The target is an XRE family transcriptional regulator from Alteromonadales, possibly a single domain of it: MQVKSFFTERLKQARQSMKISQKDLGIKIGIDPGSASGRMNHYETGRHMPDIAILKKMATELNVPVNYFFCESEESATLACLIDKLDENGKRKLIQLLQAK

The starting binder is a nanobody of 121 residues: QVQLQESGGGLVQAGGSLRLSCAASGRNIIVLTMGWYRQAPGKERELVATINLLGDTKYADSVRGRFTIARDNAKNTVYLQMNSLNPEDTAVYYCNANVMRPPGPLTEDYWGQGTQVTVSS

The site is largely helical, and residues are numbered sequentially along each chain, without an antibody scheme. The binder's CDR3 lies across target A14, S17, M18, V64 and the stretch from A77 to K85. CDR1 meets target L82 and K85, while CDR2 reaches target L86, G90 and K93. Nothing here has been tested at the bench: structures and effects on binding alike are model predictions. Each mutant is built on the best design so far, called the working design, and compared with it.

## Mutant 1

Once M100→L, P105→L and L106→V are introduced in CDR3, the nanobody is predicted to become a much weaker binder. In the starting design, M100 rests against target C81, L82 and K85, and L106 against target S17. P105 contacts target A14, M18 and V64, and its backbone hydrogen-bonds to target K85. The mutant has no reliable placement, so its contacts are unknown. All three replacements are hydrophobic, which suggests that shape or loop conformation matters as well as greasiness.

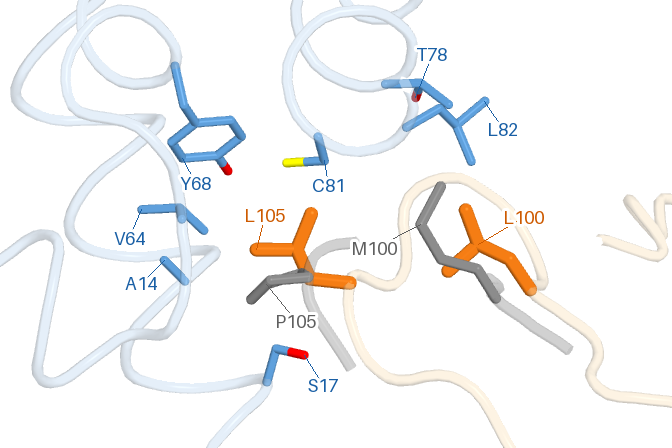
P105→L and M100→L near target A14, V64, C81 and L82, with old side chains in gray, new ones in orange and target residues in blue. Each close-up shows one of several predicted models, with close polar atoms joined by dashes; the discussion ignores those that don't recur across predictions.

## Mutant 2

With M100→L and P102→S, the binder likely ranks far below the working design. The model cannot settle on a binding mode. Branched leucine may fit target C81, L82 and K85 less well than flexible methionine, while serine removes a proline ring that touches target T78 and restrains CDR3. Either could be responsible.

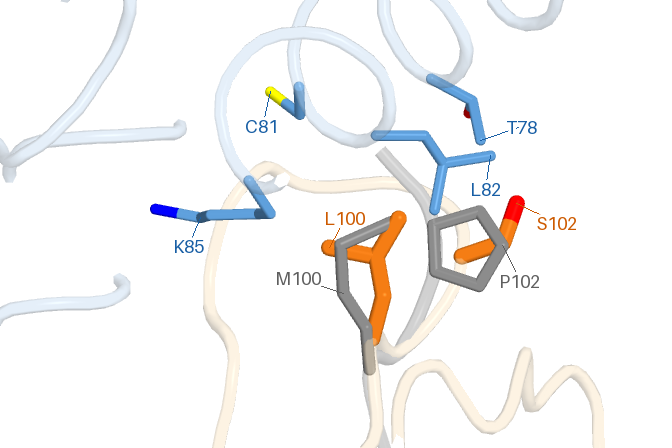
M100→L and P102→S beside target T78, C81, L82 and K85.

## Mutant 3

Model output for I30→Y and D56→Y: severely impaired binding to the target. I30 in CDR1 originally touches target L82, and D56 in CDR2 forms a salt bridge with target K93. Two bulky rings replace these smaller side chains and remove the charge pair. No dependable complex emerges to show which change matters.

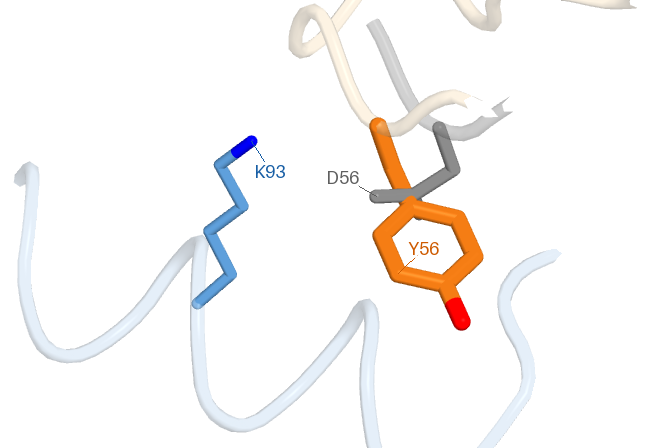
D56→Y next to target K93.

## Mutant 4

Adding L54→F, D56→S and M100→L to the binder should make binding much weaker. L54 in CDR2 sits against target L86 and G90, where the lack of a glycine side chain allows a close approach that phenylalanine might obstruct. The mutant also gives up the aspartate paired with target K93, and its position on the target is uncertain. M100→L has now appeared in three poor mutants, but never alone.

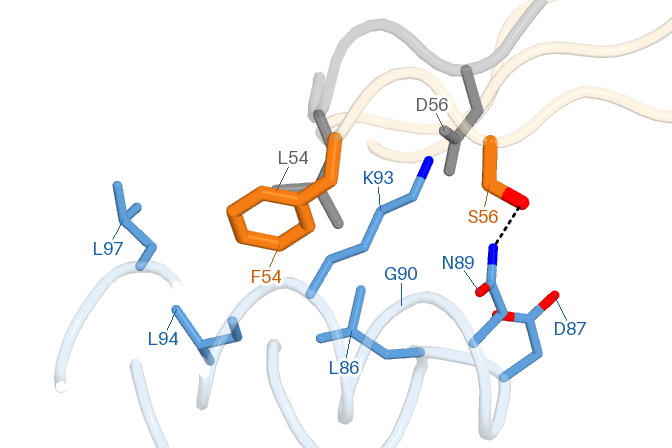
L54→F and D56→S among target L86, G90, K93 and L94.

## Mutant 5

With the working design as the baseline, P102→Y and P105→L sharply lower predicted affinity for the target. The two prolines contact different areas, P102 at target T78 and P105 at target A14, M18 and V64. Replacing both adds bulk and frees the backbone, so CDR3 may lose its shape, although the model offers no trustworthy structure to confirm this.

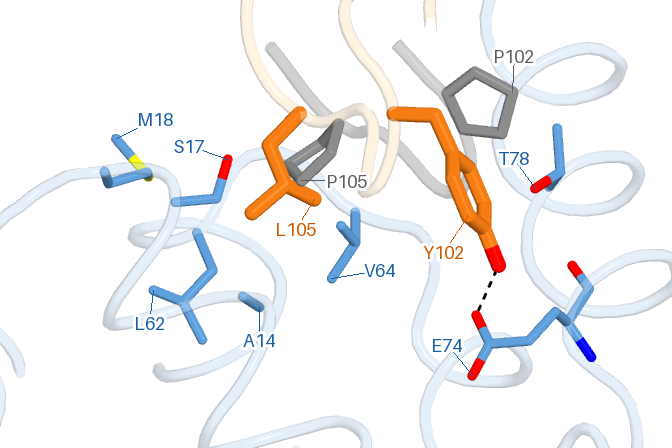
P105→L and P102→Y near target A14, M18, V64 and T78.

## Mutant 6

Note: L32→F, P105→V and L106→M are expected to weaken the complex with the target greatly. Beforehand, L32 in CDR1 leans on target K85 and L106 on target S17; afterwards, the binder cannot be placed with confidence. Valine is close to proline in size but does not lock the backbone, one possible cause alongside the larger ring at 32.

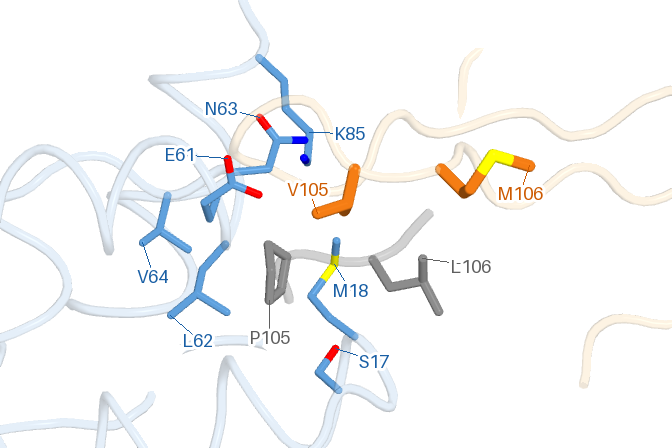
P105→V and L106→M, laid onto the earlier design's pose, near target S17, M18, V64 and K85.

## Mutant 7

Once D56→Y and T107→N are introduced, the nanobody becomes a far weaker binder in the prediction. Tyrosine again replaces the salt-bridge partner of target K93. In CDR3, asparagine replaces a threonine that lies against target K85, offering less nonpolar surface to the lysine's hydrocarbon stem. The resulting complex is too uncertain to separate these effects.

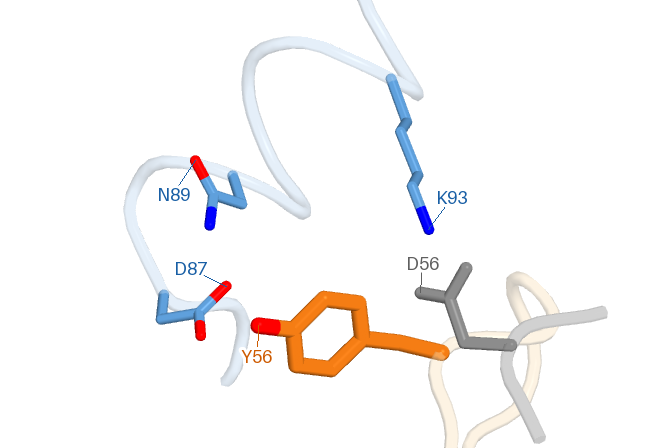
D56→Y beside target D87, N89 and K93.

## Mutant 8

With L32→Q and L54→S, the binder likely ranks far beneath the working design. Both leucines make nonpolar contacts, L32 with target K85 and L54 with target L86 and G90. No credible binding mode remains with the polar replacements, plausibly because hydrophobic cover is withdrawn in two loops at once.

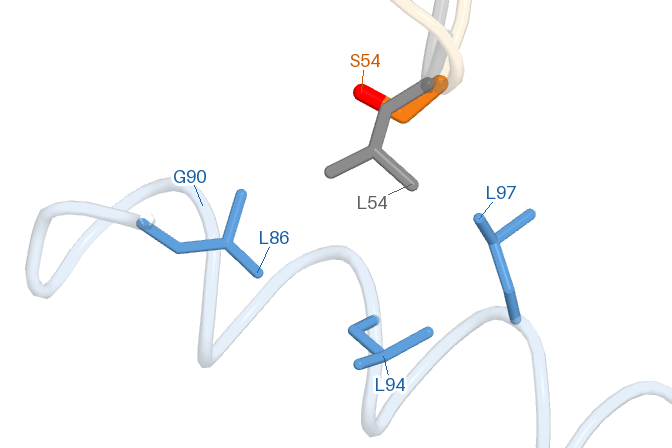
L54→S, laid onto the earlier design's pose, near target L86, G90, L94 and L97.

## Mutant 9

Model output for G104→D, P105→Q and L106→F: impaired binding to the target. G104 grazes target S17, Y68 and C81, whereas D104 grazes only S17. Q105 touches and hydrogen-bonds to target K85 but abandons the proline's contacts with target A14, M18 and V64. F106 finds no lasting partner.

The binder shifts. Its R27 gains a salt bridge to target E75 and a hydrogen bond to target T78, and the backbone of its N28 bonds to target E75. Meanwhile I30 leaves target L82 and P103 leaves target A77. The new polar bonds apparently do not repay the lost nonpolar contacts.

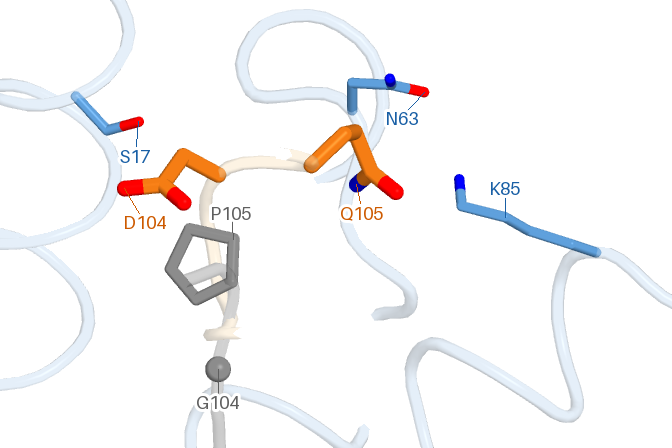
P105→Q and G104→D near target S17, N63 and K85, with the old binder laid onto the new pose.

## Mutant 10

Adding D56→Q and L106→V to the binder should make binding tighter. Q56 gives up the salt bridge with target K93 and only brushes target D87, N89, G90 and K93. V106 keeps the contact with target S17 and adds M18, and the backbone of G104 gains a hydrogen bond to target Q13.

The salt bridge is therefore dispensable in this setting. A neutral amide may sit more comfortably near acidic target D87, or valine may seat CDR3 better; the two are not separated. L106→V also occurs in mutant 1, which points to the other mutations as the trouble there. Both mutations carry forward into the new working design.

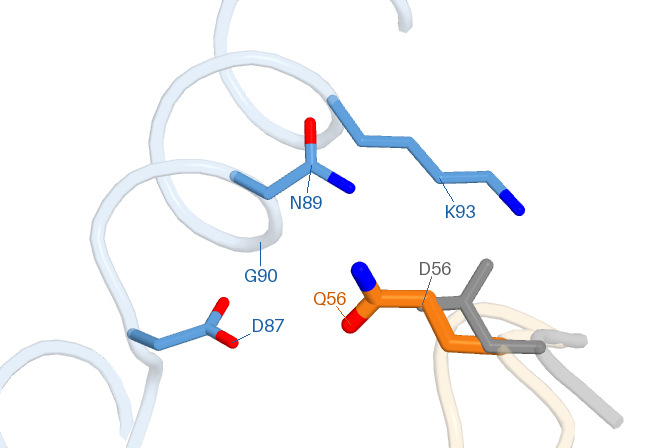
D56→Q among target D87, N89, G90 and K93.

## Mutant 11

With the updated working design as the baseline, I30→K, L32→R and G55→L greatly lower computed affinity for the target. I30 and L32 contact target L82 and K85, and G55 in CDR2 lies just within reach of target K93. The mutant's contacts cannot be established. Two positive charges near target K85 could be repelled, and leucine may not fit where glycine does.

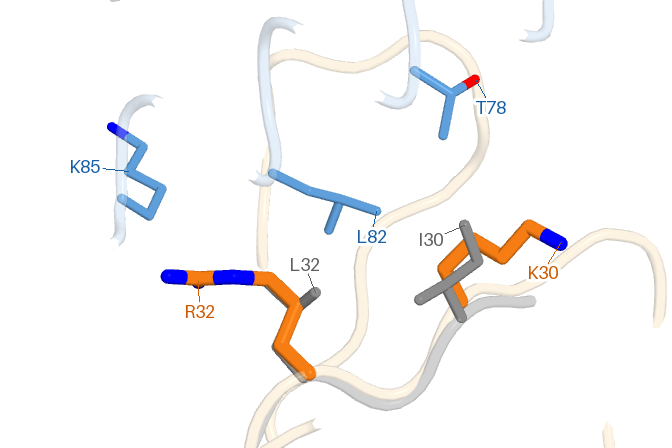
L32→R and I30→K near target T78, L82 and K85.

## Mutant 12

Note: P103→N, G104→Y and T107→Y are expected to leave the complex with the target much weaker. In the working design, P103 nestles against target Q13, Y68, E74 and A77, the G104 backbone bonds to target Q13, and T107 touches target K85. Losing a proline and a glycine together could reshape the CDR3 tip, but the model finds no convincing arrangement to inspect.

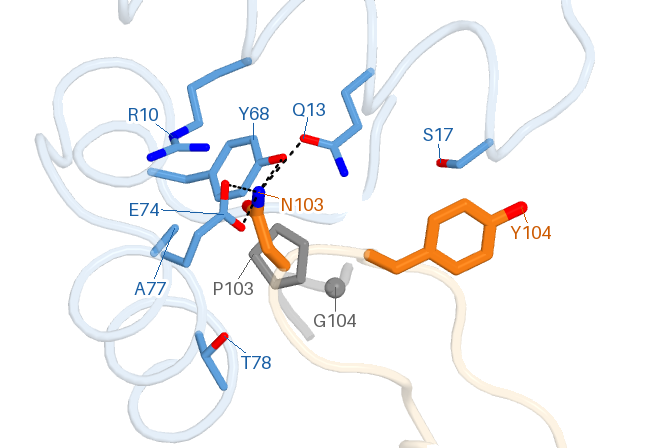
P103→N and G104→Y near target Q13, S17, Y68, E74 and A77.

## Mutant 13

Once Q56→S and P103→Y are introduced, the nanobody is predicted to bind far more weakly. Its placement becomes unreliable. Q56 has only glancing contacts around target D87 and K93, while P103 fits closely against target Q13, Y68, E74 and A77. That makes the bulky tyrosine a natural suspect, though serine at 56 also features in mutant 4 and cannot be cleared.

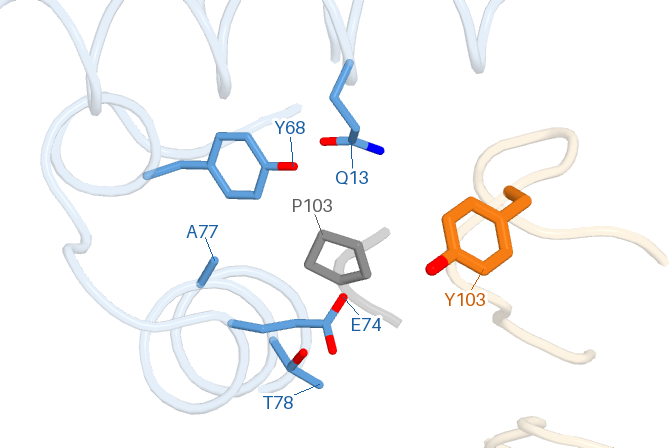
P103→Y, laid onto the earlier design's pose, among target Q13, Y68, E74 and A77.

## Mutant 14

With L54→E and T107→Y, the binder likely ranks far below the working design. L54 by now contacts target L86, G90 and L94, with a backbone hydrogen bond to target K93. E54 retains only L86, suggesting that a carboxylate suits this nonpolar patch poorly.

Y107 touches target K85 as threonine does, and P102 gains contact with target T78. However, L32 loses target K85, M100 loses target C81, and the P105 backbone loses its bond to target K85. Either mutation could contribute to that wider loosening.

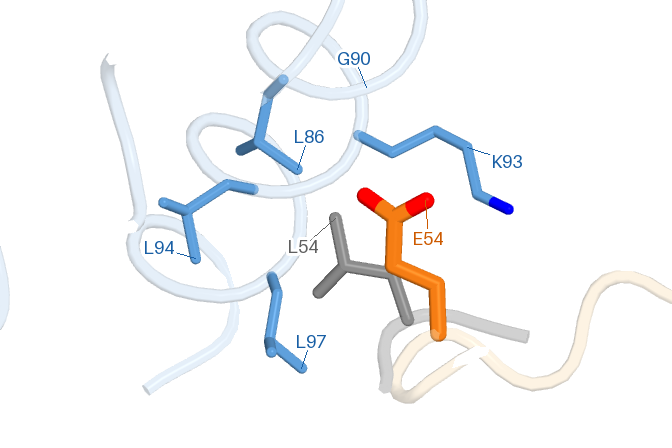
L54→E beside target L86, G90, K93 and L94.

## Mutant 15

Model output for G55→T and P102→R: strongly impaired binding to the target. G55 only skims target K93, and P102 only skims target E74 and T78, so the old contacts do not explain the result, and no new ones can be trusted. Glycine and proline may serve here by shaping their loops.

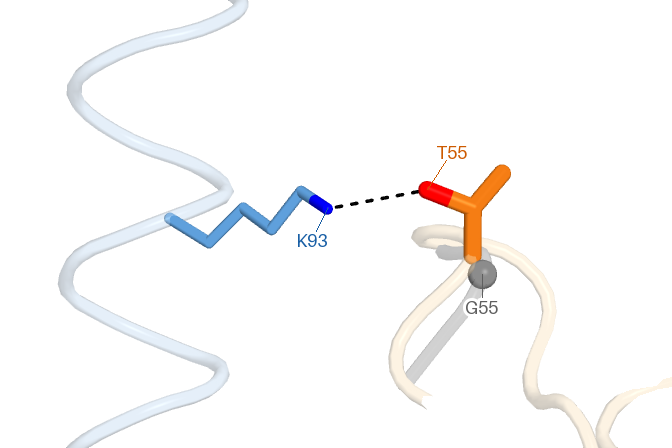
G55→T next to target K93.

## Mutant 16

Adding G104→Q, V106→S and T107→F to the binder should tighten binding. Q104 rests against target S17 in place of glycine's backbone bond to target Q13. S106 trades valine's contacts with target S17 and M18 for a hydrogen bond to S17. F107 spreads across target C81, L82 and K85, where threonine reaches only K85.

Elsewhere, Q56 gains a hydrogen bond to target D87, and M100 exchanges target L82 for T78. P105 gains target Y68 but loses its backbone bond to target K85, and P103 loses target A77. An aromatic ring over nonpolar surface and a hydroxyl paired with serine both make chemical sense, though no mutation is isolated. All three join the working design.

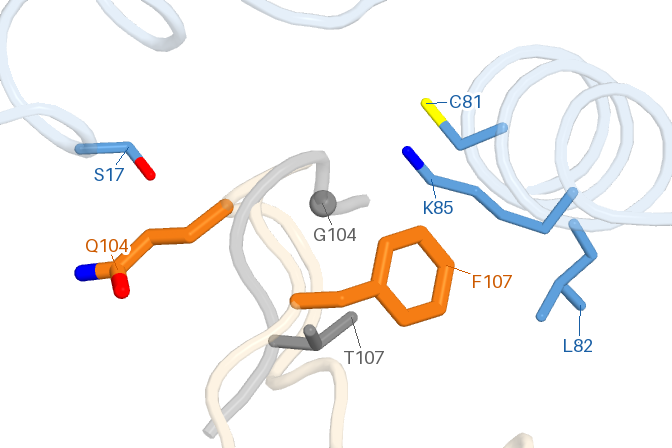
T107→F and G104→Q against target S17, C81, L82 and K85.

## Mutant 17

Against this new baseline, N52→T, L53→P and F107→Y steeply lower predicted affinity for the target. In CDR2, N52 has just a slight contact with target L86 and L53 has no persistent one, but proline could distort the loop beside L54. Tyrosine adds a hydroxyl to the ring covering target C81, L82 and K85. With the complex unresolved, both explanations stay open.

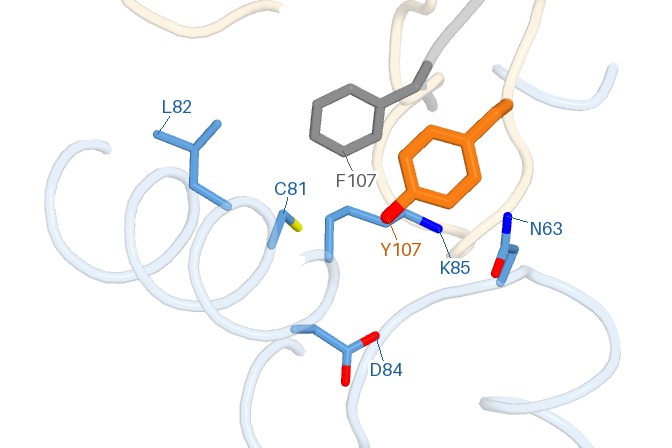
F107→Y, laid onto the earlier design's pose, near target C81, L82, D84 and K85.

## Mutant 18

Note: L53→F and P105→S are expected to weaken the complex with the target substantially. L53 has no regular target partner, whereas P105 sits against target A14, V64 and Y68. Serine removes both nonpolar surface and backbone restraint, which may be why no clear binding mode survives, though phenylalanine could also disturb CDR2.

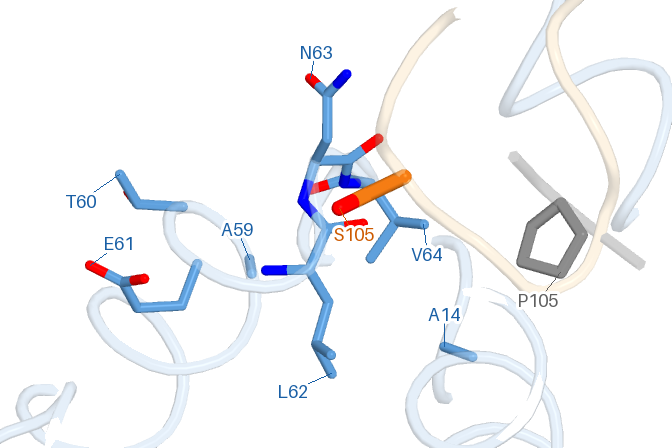
P105→S, laid onto the earlier design's pose, near target A14, L62, N63 and V64.

## Mutant 19

Once Q56→K, M100→F and F107→S are introduced, the modelled nanobody becomes a much weaker binder. Lysine replaces the hydrogen-bond partner of target D87 and brings positive charge near target K93. Phenylalanine adds rigid bulk where M100 meets target T78 and C81, and serine is too small to cover target C81, L82 and K85. Any of these might matter, but the mutant's placement is too doubtful to say.

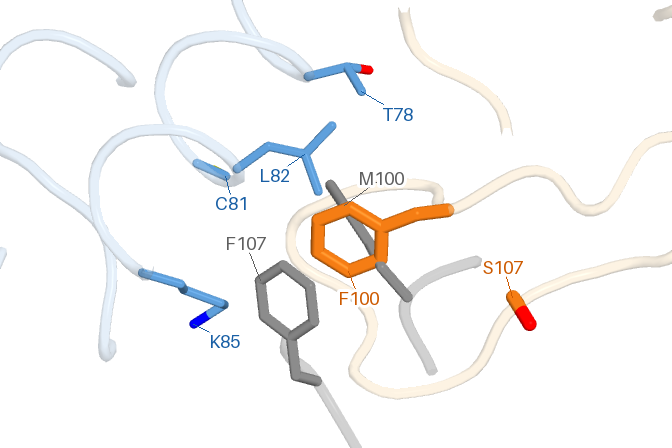
M100→F and F107→S near target T78, C81, L82 and K85.

## What the target wants

The best design overall is mutant 16, which carries D56→Q, G104→Q, L106→S and T107→F relative to the start: QVQLQESGGGLVQAGGSLRLSCAASGRNIIVLTMGWYRQAPGKERELVATINLLGQTKYADSVRGRFTIARDNAKNTVYLQMNSLNPEDTAVYYCNANVMRPPQPSFEDYWGQGTQVTVSS

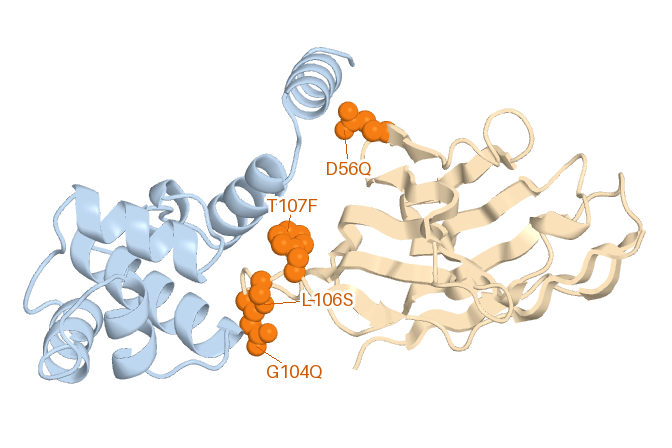
The whole final complex, with the target in pale blue, the binder in pale orange and the side chains that differ from the start as orange spheres.

This design is predicted to bind far better than the start, with moderate confidence in its interface. Every mutant combines mutations, so preferences at single positions are inferences.

The predictions favor hydrophobic cover along the target's surface from T78 to L94. Binder F107 spans target C81, L82 and K85, flanked by flexible M100 at target T78 and C81, I30 at target L82 and L32 at target K85. Binder L54 covers target L86, G90 and L94 and bonds to K93 through its backbone. At the CDR3 tip, they favor proline at 103, against target Q13 and E74, and at 105, against target A14, V64 and Y68. Around these contacts they favor neutral polar side chains: binder Q56 for target D87, and binder Q104 and S106 for target S17.

The predictions disfavor mutants that put charged or polar residues at binder positions 30, 32 or 54, tyrosine at 56 or 107, or leucine or phenylalanine at 100. Every mutant that replaces G55, P102, P103 or P105 also fares worse, so these loop-shaping residues are best kept, even where they make little contact with the target.